The target is an HTH iclR-type domain-containing protein from Caulobacter, possibly a single domain of it.

Target sequence: MSAEEILLSDNSQVEVAARLGGEFFIRGVEIVARAHGNDLLKGIIFTAIAVANSEAVPVLASERERRPVSVMSIAGSIGIPYETTRRYVNLLVDEGLCTRMGRRGVVITEAALMRPAMLAAGLETYTSFNRLVAALRRAQYAGLSST

Starting minibinder sequence: MKKLTEKELLYKQMYRIGRAILKKFKNFKKNGGRFNPEPMARVVEELISAFEKDREEFLKELEEKR

Structure prediction before any mutation:
Amino acid sequence: MSAEEILLSDNSQVEVAARLGGEFFIRGVEIVARAHGNDLLKGIIFTAIAVANSEAVPVLASERERRPVSVMSIAGSIGIPYETTRRYVNLLVDEGLCTRMGRRGVVITEAALMRPAMLAAGLETYTSFNRLVAALRRAQYAGLSST
Amino acid sequence: MKKLTEKELLYKQMYRIGRAILKKFKNFKKNGGRFNPEPMARVVEELISAFEKDREEFLKELEEKR
């Protein structure tokens, strides 16, 4: 095996991981959107709230233990205009998926986490991740621990 | 120290994936709909490592309950 083949193999592994990772990312976005009536922005905004709420707190913390997040912080974290984000946050609150915690922002509700669509999205996401790992192993991606 | 339950493991993994999706969504928009290969590969490796650790911990707890 020539040095050029080794170097091309290294670049090929980065390209494989990027392609398979990109497919996994797109699949994840689709799963989240489907859980929200095929509304991509709604799904992404809900996910941004859920992730922000779980910063520095237990994963299944109660609503009162979660850290609220402001509309401005959500918009900045995902690069979506403030007005669009505000409209979707209002929609999520009206549907009972989020609740307002005064001036500090919003939190996702326990009811949202218990919805069958949310549980199904979680299982689909986990399955999609396992497919990614299996595809990387079939491609002999060296970044995986084989032990 | 509290051990992970099956439900807690599922939600922990969902939040890790969600965090990764949000990070890539923002960068994807800024880069004109393109993924940068090296940062994407790094995110994939970090997710796999974190999930393997979570899975090992969960499986140990199942064995201890038998």
């Amino acid at each position: 095996m020539s040095a050029e083949e080794i170097l091309l193999s290294d670049n090929s592994q980065v390209e494989v991981a990027a392609r398979l990772g990109g497919e996994f990312f797109i699949r994840g976005v689709e799963i989240v959107a489907r859980a929200h009536g095929n509304d991509l922005l709604k799904g992404i905004i809900f996910t941004a709230i859920a992730v922000a709420n779980s910063e520095a707190v237990p994963v299944l913390a109660s609503e009162r233990e979660r850290r609220p997040v402001s509309v401005m912080s959500i918009a900045g974290s995902i690069g979506i205009p403030y007005e669009t984000t505000r409209r979707y946050v209002n929609l999520l609150v009206d549907e009972g998926l989020c609740t307002r915690m005064g001036r500090r922002g919003v939190v996702i509700t326990e009811a949202a986490l218990m919805r069958p669509a949310m549980l199904a999205a979680g299982l689909e996401t986990y399955t999609s991740f396992n497919r990614l790992v299996a595809a990387l192993r079939r491609a002999q991606y060296a970044g995986l621990s084989s032990t | 120290m509290k051990k992970l339950t099956e439900k807690e493991l599922l939600y922990k993994q969902m939040y890790r994936i969600g965090r990764a999706i949000l990070k890539k969504f923002k960068n994807f928009k800024k880069n004109g709909g393109r993924f940068n290969p090296e940062p994407m590969a790094r995110v994939v490796e970090e997710l796999i490592s974190a999930f393997e650790k979570d899975r090992e911990e969960f499986l140990k707890e199942l064995e201890e309950k038998r």

All structures and changes in binding described here are computed predictions, and none has been measured at the bench.

## Design 1: L10F

L10F, in the binder's first helix, is predicted to be advantageous. The starting binder cannot be placed reliably on the target, whereas the mutant settles with F10 against target G122 and L123. Glycine leaves a helix surface exposed, and a flat aromatic ring plausibly covers it better than leucine does. This design becomes the parent sequence.

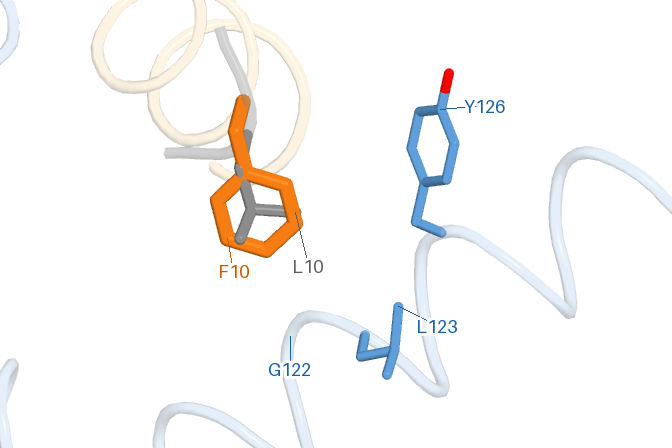
L10F near target G122, L123 and Y126, with the old side chain in gray, the new one in orange and target residues in blue. Throughout, dashed lines are the polar contacts of just the one model drawn; a bond that most other predictions lack is treated as absent in the text.

## Design 2: F25G

With F25G, the modelled interaction gets much weaker. In the parent sequence, binder F25 extends from the first helix into a hydrophobic cluster formed by the target's F25, L40, I44, I78 and I80. Glycine removes the ring and also favors helix less. Either loss could explain why the binder no longer has a well-defined position.

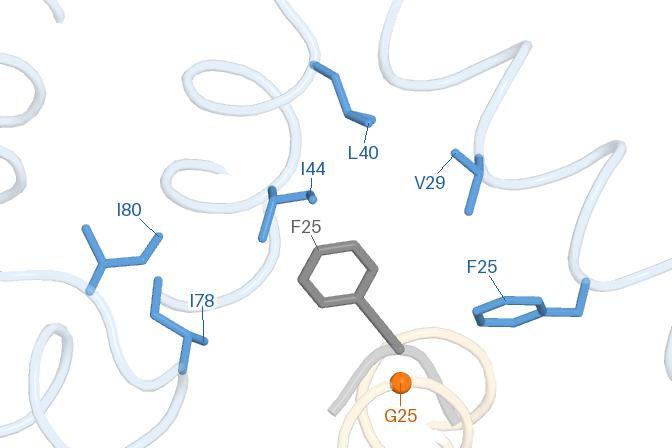
F25G beside target F25, L40, I44, I78 and I80.

## Design 3: E8M and F25Y

Together, E8M and F25Y are predicted to be severely damaging. Binder E8 lies against the target's loop residue L60, and binder F25 occupies the hydrophobic cluster. The mutant has no dependable placement. Burying a tyrosine hydroxyl among nonpolar groups may be costly, but its effect cannot be separated from that of the methionine.

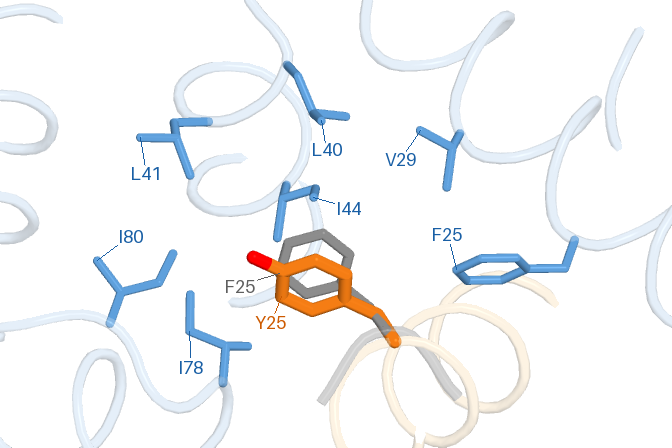
F25Y near target F25, L40, I44, I78 and I80.

## Design 4: I17S

The predicted effect of I17S is strongly negative. Binder I17, midway along the first helix, meets target F24, T125 and F129, and with serine the arrangement of the complex becomes uncertain. A small polar side chain probably leaves the two aromatic rings without the hydrophobic partner that isoleucine supplies.

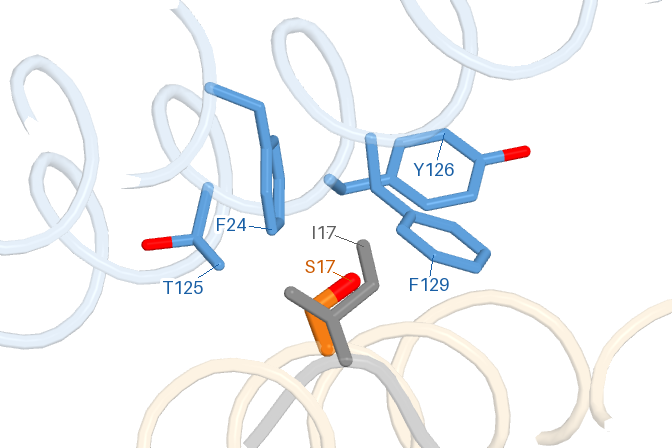
I17S facing target F24, T125 and F129.

## Design 5: Y11V

Y11V greatly weakens the modelled interaction. Binder Y11, early in the first helix, rests against V59 and L60 in a target loop. Valine is hydrophobic too, yet the mutant finds no clear binding mode. It may be too short to reach the loop, and its branching is less suited to a helix.

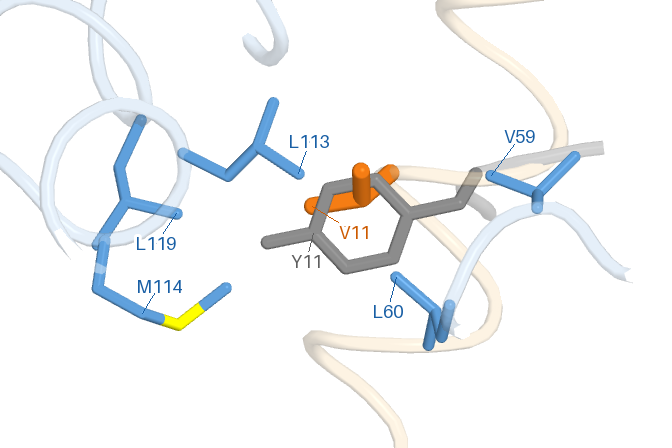
Y11V next to target V59 and L60.

## Design 6: L22Y and E52Y

The combination of L22Y and E52Y has a large negative predicted effect. Binder L22 fits against target T47, A48 and V51, while E52, in the second helix, only grazes target R137, S145 and T147. The mutant cannot be docked with certainty. Crowding at the more closely fitted position 22 is a plausible cause, though neither tyrosine is tested alone.

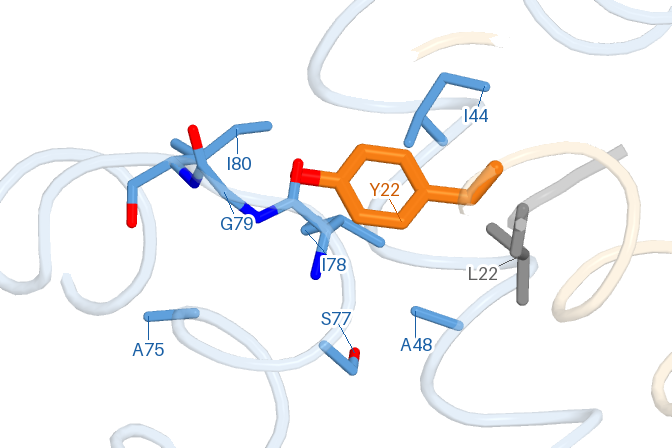
L22Y laid onto the parent's pose, near target I44, A48 and I78.

## Design 7: E38D

E38D is predicted to be highly damaging. Binder E38, near the start of the second helix, makes only a glancing contact with target V14. Aspartate keeps the charge and is just one carbon shorter, yet the model loses its defined binding mode. The contacts do not explain so large an effect.

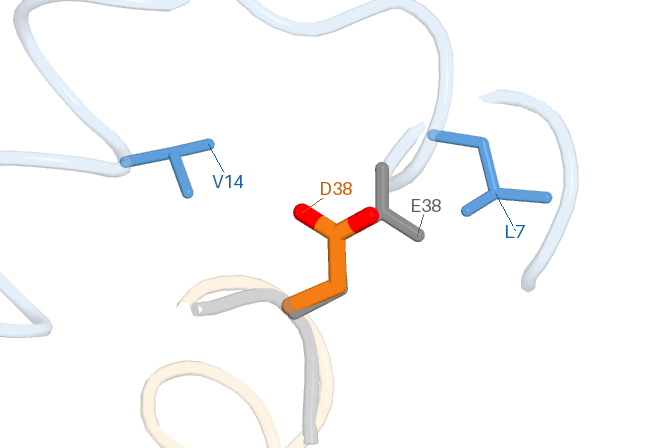
E38D near target L7 and V14.

## Design 8: A41M

The modelled interaction becomes far weaker with A41M. Binder A41 sits in the second helix, directly against target V14, and the methionine variant has no reliable placement. Alanine lets two helices approach closely, so a long side chain here may hold them apart despite being hydrophobic.

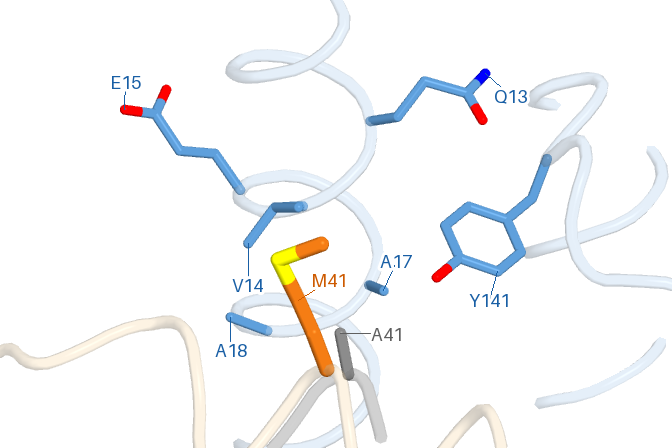
A41M laid onto the parent's pose, near target V14, A17 and A18.

## Design 9: F25L and K26H

For F25L with K26H, the predicted effect is sharply negative. In the parent sequence, binder F25 fills the hydrophobic cluster, while K26 lies along target I78 and hydrogen-bonds to the backbone of target G76. Leucine offers less surface than phenylalanine, and histidine lacks lysine's reach. Either or both could account for the mutant's uncertain position.

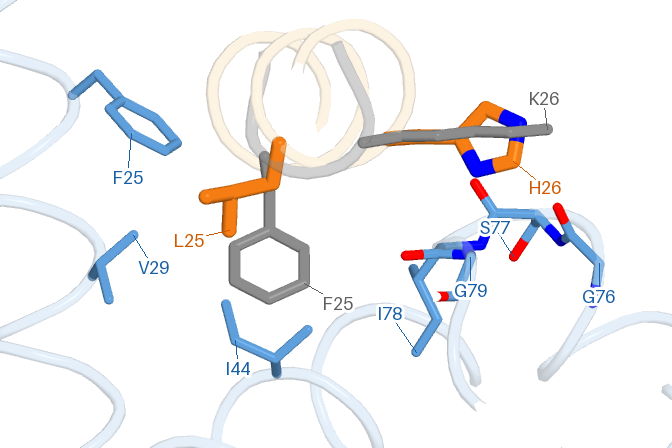
F25L and K26H laid onto the parent's pose, near target F25, I44, G76 and I78.

## Design 10: I48W and F51I

Introducing I48W and F51I makes the modelled interaction much weaker. Both sit in the binder's second helix, where I48 touches target F129, V133 and L144, and F51 meets target Y126 and F129. No trustworthy complex emerges for the mutant. One position grows and the other shrinks, so preserving hydrophobicity without shape appears insufficient, although the individual effects are unknown.

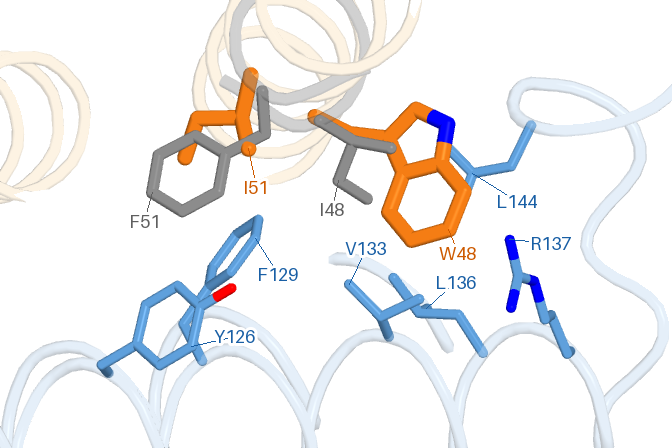
I48W and F51I beside target Y126, F129, V133 and L144.

## Design 11: F35Y

F35Y is predicted to be very damaging. Binder F35 lies in the loop between the helices and covers target G22 and F25. Tyrosine adds only a hydroxyl, but the binder's placement becomes unreliable. This suggests a close nonpolar fit, with little room for the extra oxygen or no partner to satisfy it.

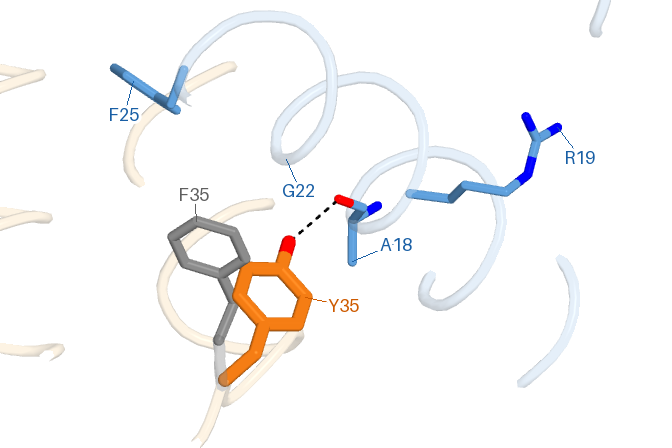
F35Y against target G22 and F25.

## Design 12: L22D and E38A

L22D paired with E38A has a strongly negative predicted effect. Binder L22 normally contacts target T47, A48 and V51, and E38 just brushes target V14. The mutant has no settled binding mode. A carboxylate would be poorly solvated on the largely nonpolar patch beneath position 22, but E38A may contribute too, given the sensitivity seen with E38D.

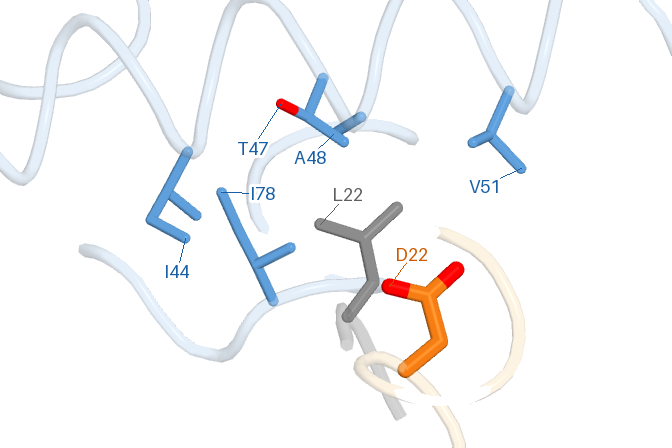
L22D laid onto the parent's pose, near target T47, A48 and V51.

## Design 13: I17T

With I17T, the modelled interaction weakens drastically. Threonine retains the branching of binder I17, but no convincing arrangement replaces the parent's contacts with target F24, T125 and F129. Taken with the serine result, this implies that the site needs nonpolar bulk and that branching alone is not enough.

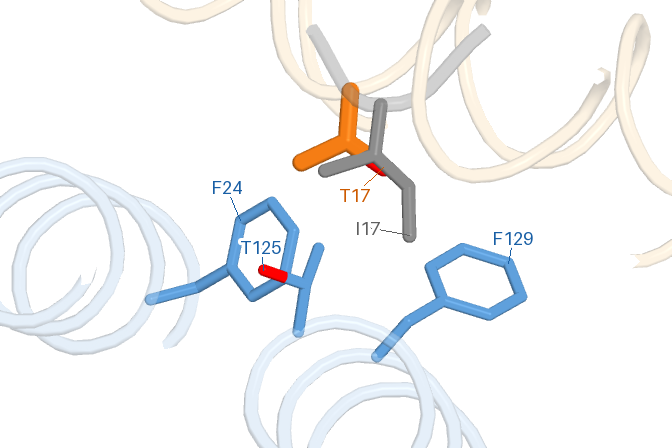
I17T facing target F24, T125 and F129.

## Design 14: R19W

R19W is predicted to be damaging, though less so than I17T. Binder R19, in the first helix, leans on target V51, and the tryptophan variant cannot be positioned reliably. Arginine can offer its flexible carbon chain to valine while keeping its charge in water, something a rigid indole probably cannot reproduce.

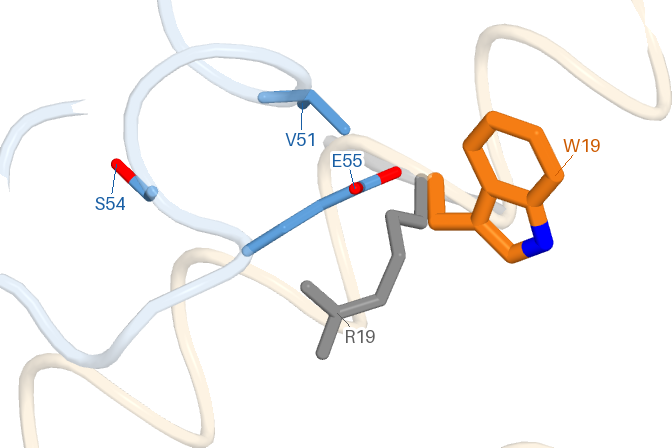
R19W near target V51, S54 and E55.

## Design 15: F35D and F51E

The predicted effect of F35D with F51E is severely negative. Binder F35 covers target G22 and F25, and binder F51 adjoins target Y126 and F129. Both rings give way to carboxylates, and the complex becomes ill-defined. Lost aromatic contact and the cost of burying charge are likely causes, with each mutation's share unresolved.

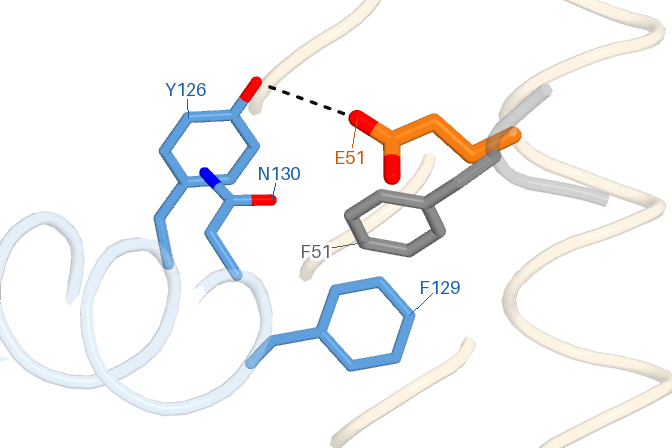
F51E beside target Y126, F129 and N130.

## Design 16: K7R and F25L

K7R and F25L together weaken the modelled interaction. Binder K7 touches target L60 and binder F25 sits in the hydrophobic cluster, but the mutant's contacts cannot be assigned reliably. The loss is smaller than when F25L accompanies K26H. Leucine may underfill the cluster in both designs, although it is never tested alone.

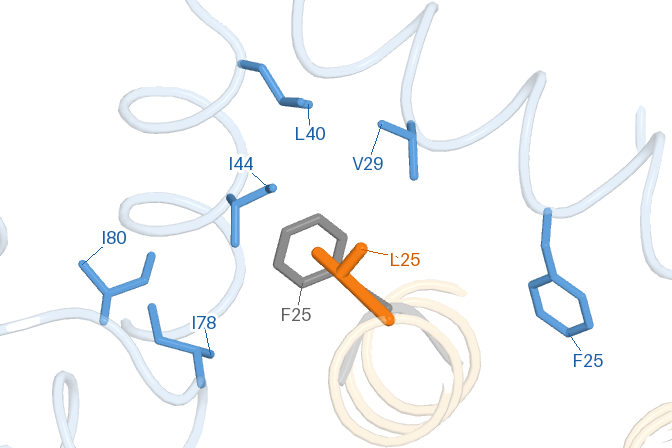
F25L beside target F25, L40, I44, I78 and I80.

## Design 17: E45D

E45D is predicted to be highly advantageous. Binder E45, in the second helix, lies against target Y141 and hydrogen-bonds to it. Aspartate gives up the close packing but keeps the hydrogen bond, adds another to the backbone of target L144, and nestles against that leucine. The shorter side chain seems to place its carboxylate better for this target loop.

The change also spreads along the helix: binder A41 gains contact with target A17, while binder I48 loses target V133 and L144. A small repositioning may therefore be part of the benefit. This design, carrying L10F and E45D, is the new parent sequence.

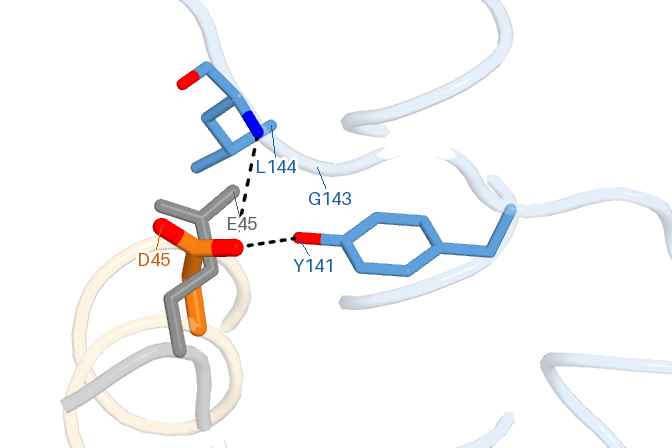
E45D near target Y141, G143 and L144.

## Design 18: F10Y and M14L

With F10Y and M14L, the modelled interaction gets stronger. In the parent sequence, binder F10 contacts target G122, L123 and Y126. Tyrosine stays against Y126 and forms hydrogen bonds to the backbone of G122 and L123. Binder L14 meets target G122, T125 and Y126, just as methionine does.

The new hydrogen bonds are an appealing explanation, since a hydroxyl is best accommodated where it finds partners. Leucine might also fit better, however, so the gain belongs to the pair. Both mutations join the parent sequence.

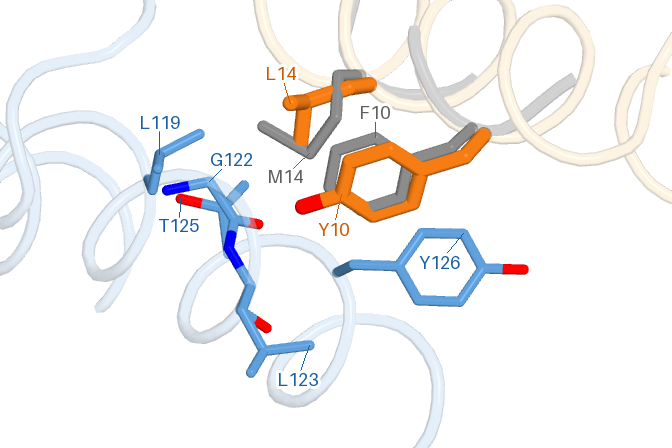
F10Y and M14L near target G122, L123, T125 and Y126.

## Design 19: K26R

K26R is predicted to be tolerated, with essentially no change. Arginine keeps binder K26's hydrogen bond to the backbone of target G76 and its contact with target I78, losing only the contact with G79. Either long, basic side chain seems able to serve here. The parent sequence retains lysine.

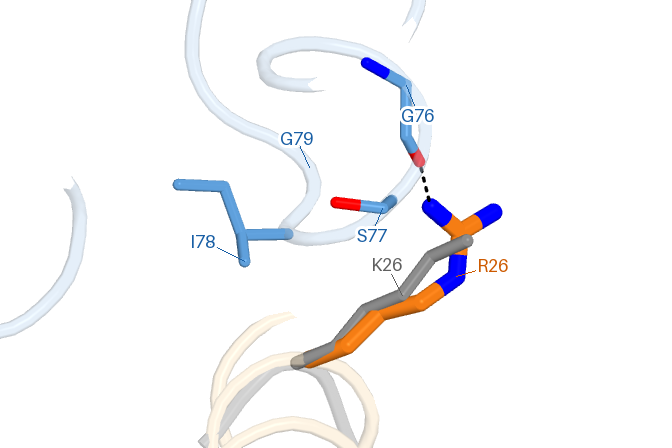
K26R beside target G76, I78 and G79.

## What the target wants from a binder

The best design overall is design 18, which differs from the start by L10Y, M14L and E45D. Its modelled interaction is far stronger, and its interface is predicted with confidence.

Final sequence: MKKLTEKELYYKQLYRIGRAILKKFKNFKKNGGRFNPEPMARVVDELISAFEKDREEFLKELEEKR

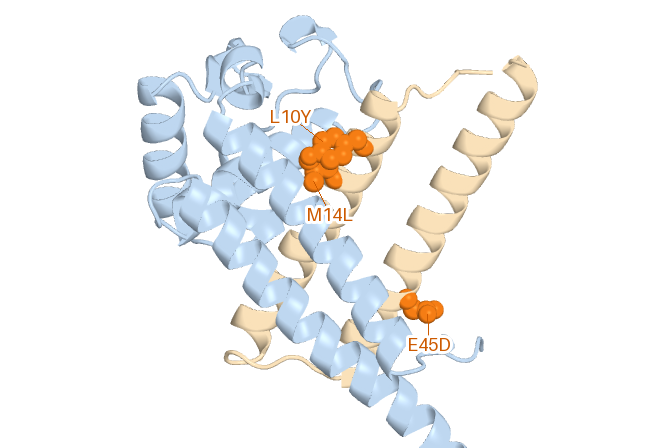
The final complex, with the target in pale blue, the binder in pale orange and side chains that differ from the start as orange spheres.

The predictions favor a closely fitted hydrophobic interface. On the binder, that means phenylalanine at 25 for the cluster around target I44, isoleucine at 17 against target F24 and F129, phenylalanine at 35 over target G22, tyrosine at 11 by target L60, and a small alanine at 41. Binder L14, L22, I48 and F51 extend this surface, though the evidence for them comes from paired mutations.

Polar groups are favored where they can reach the target's backbone: aspartate at binder position 45 for target L144, tyrosine at 10 for target G122 and L123, and lysine or arginine at 26 for target G76. The predictions argue against stripping hydrophobic bulk from binder positions 11, 17 and 25, adding a hydroxyl at 35, enlarging 41, or placing tryptophan at 19. They also favor keeping binder E38, for reasons its contacts do not reveal.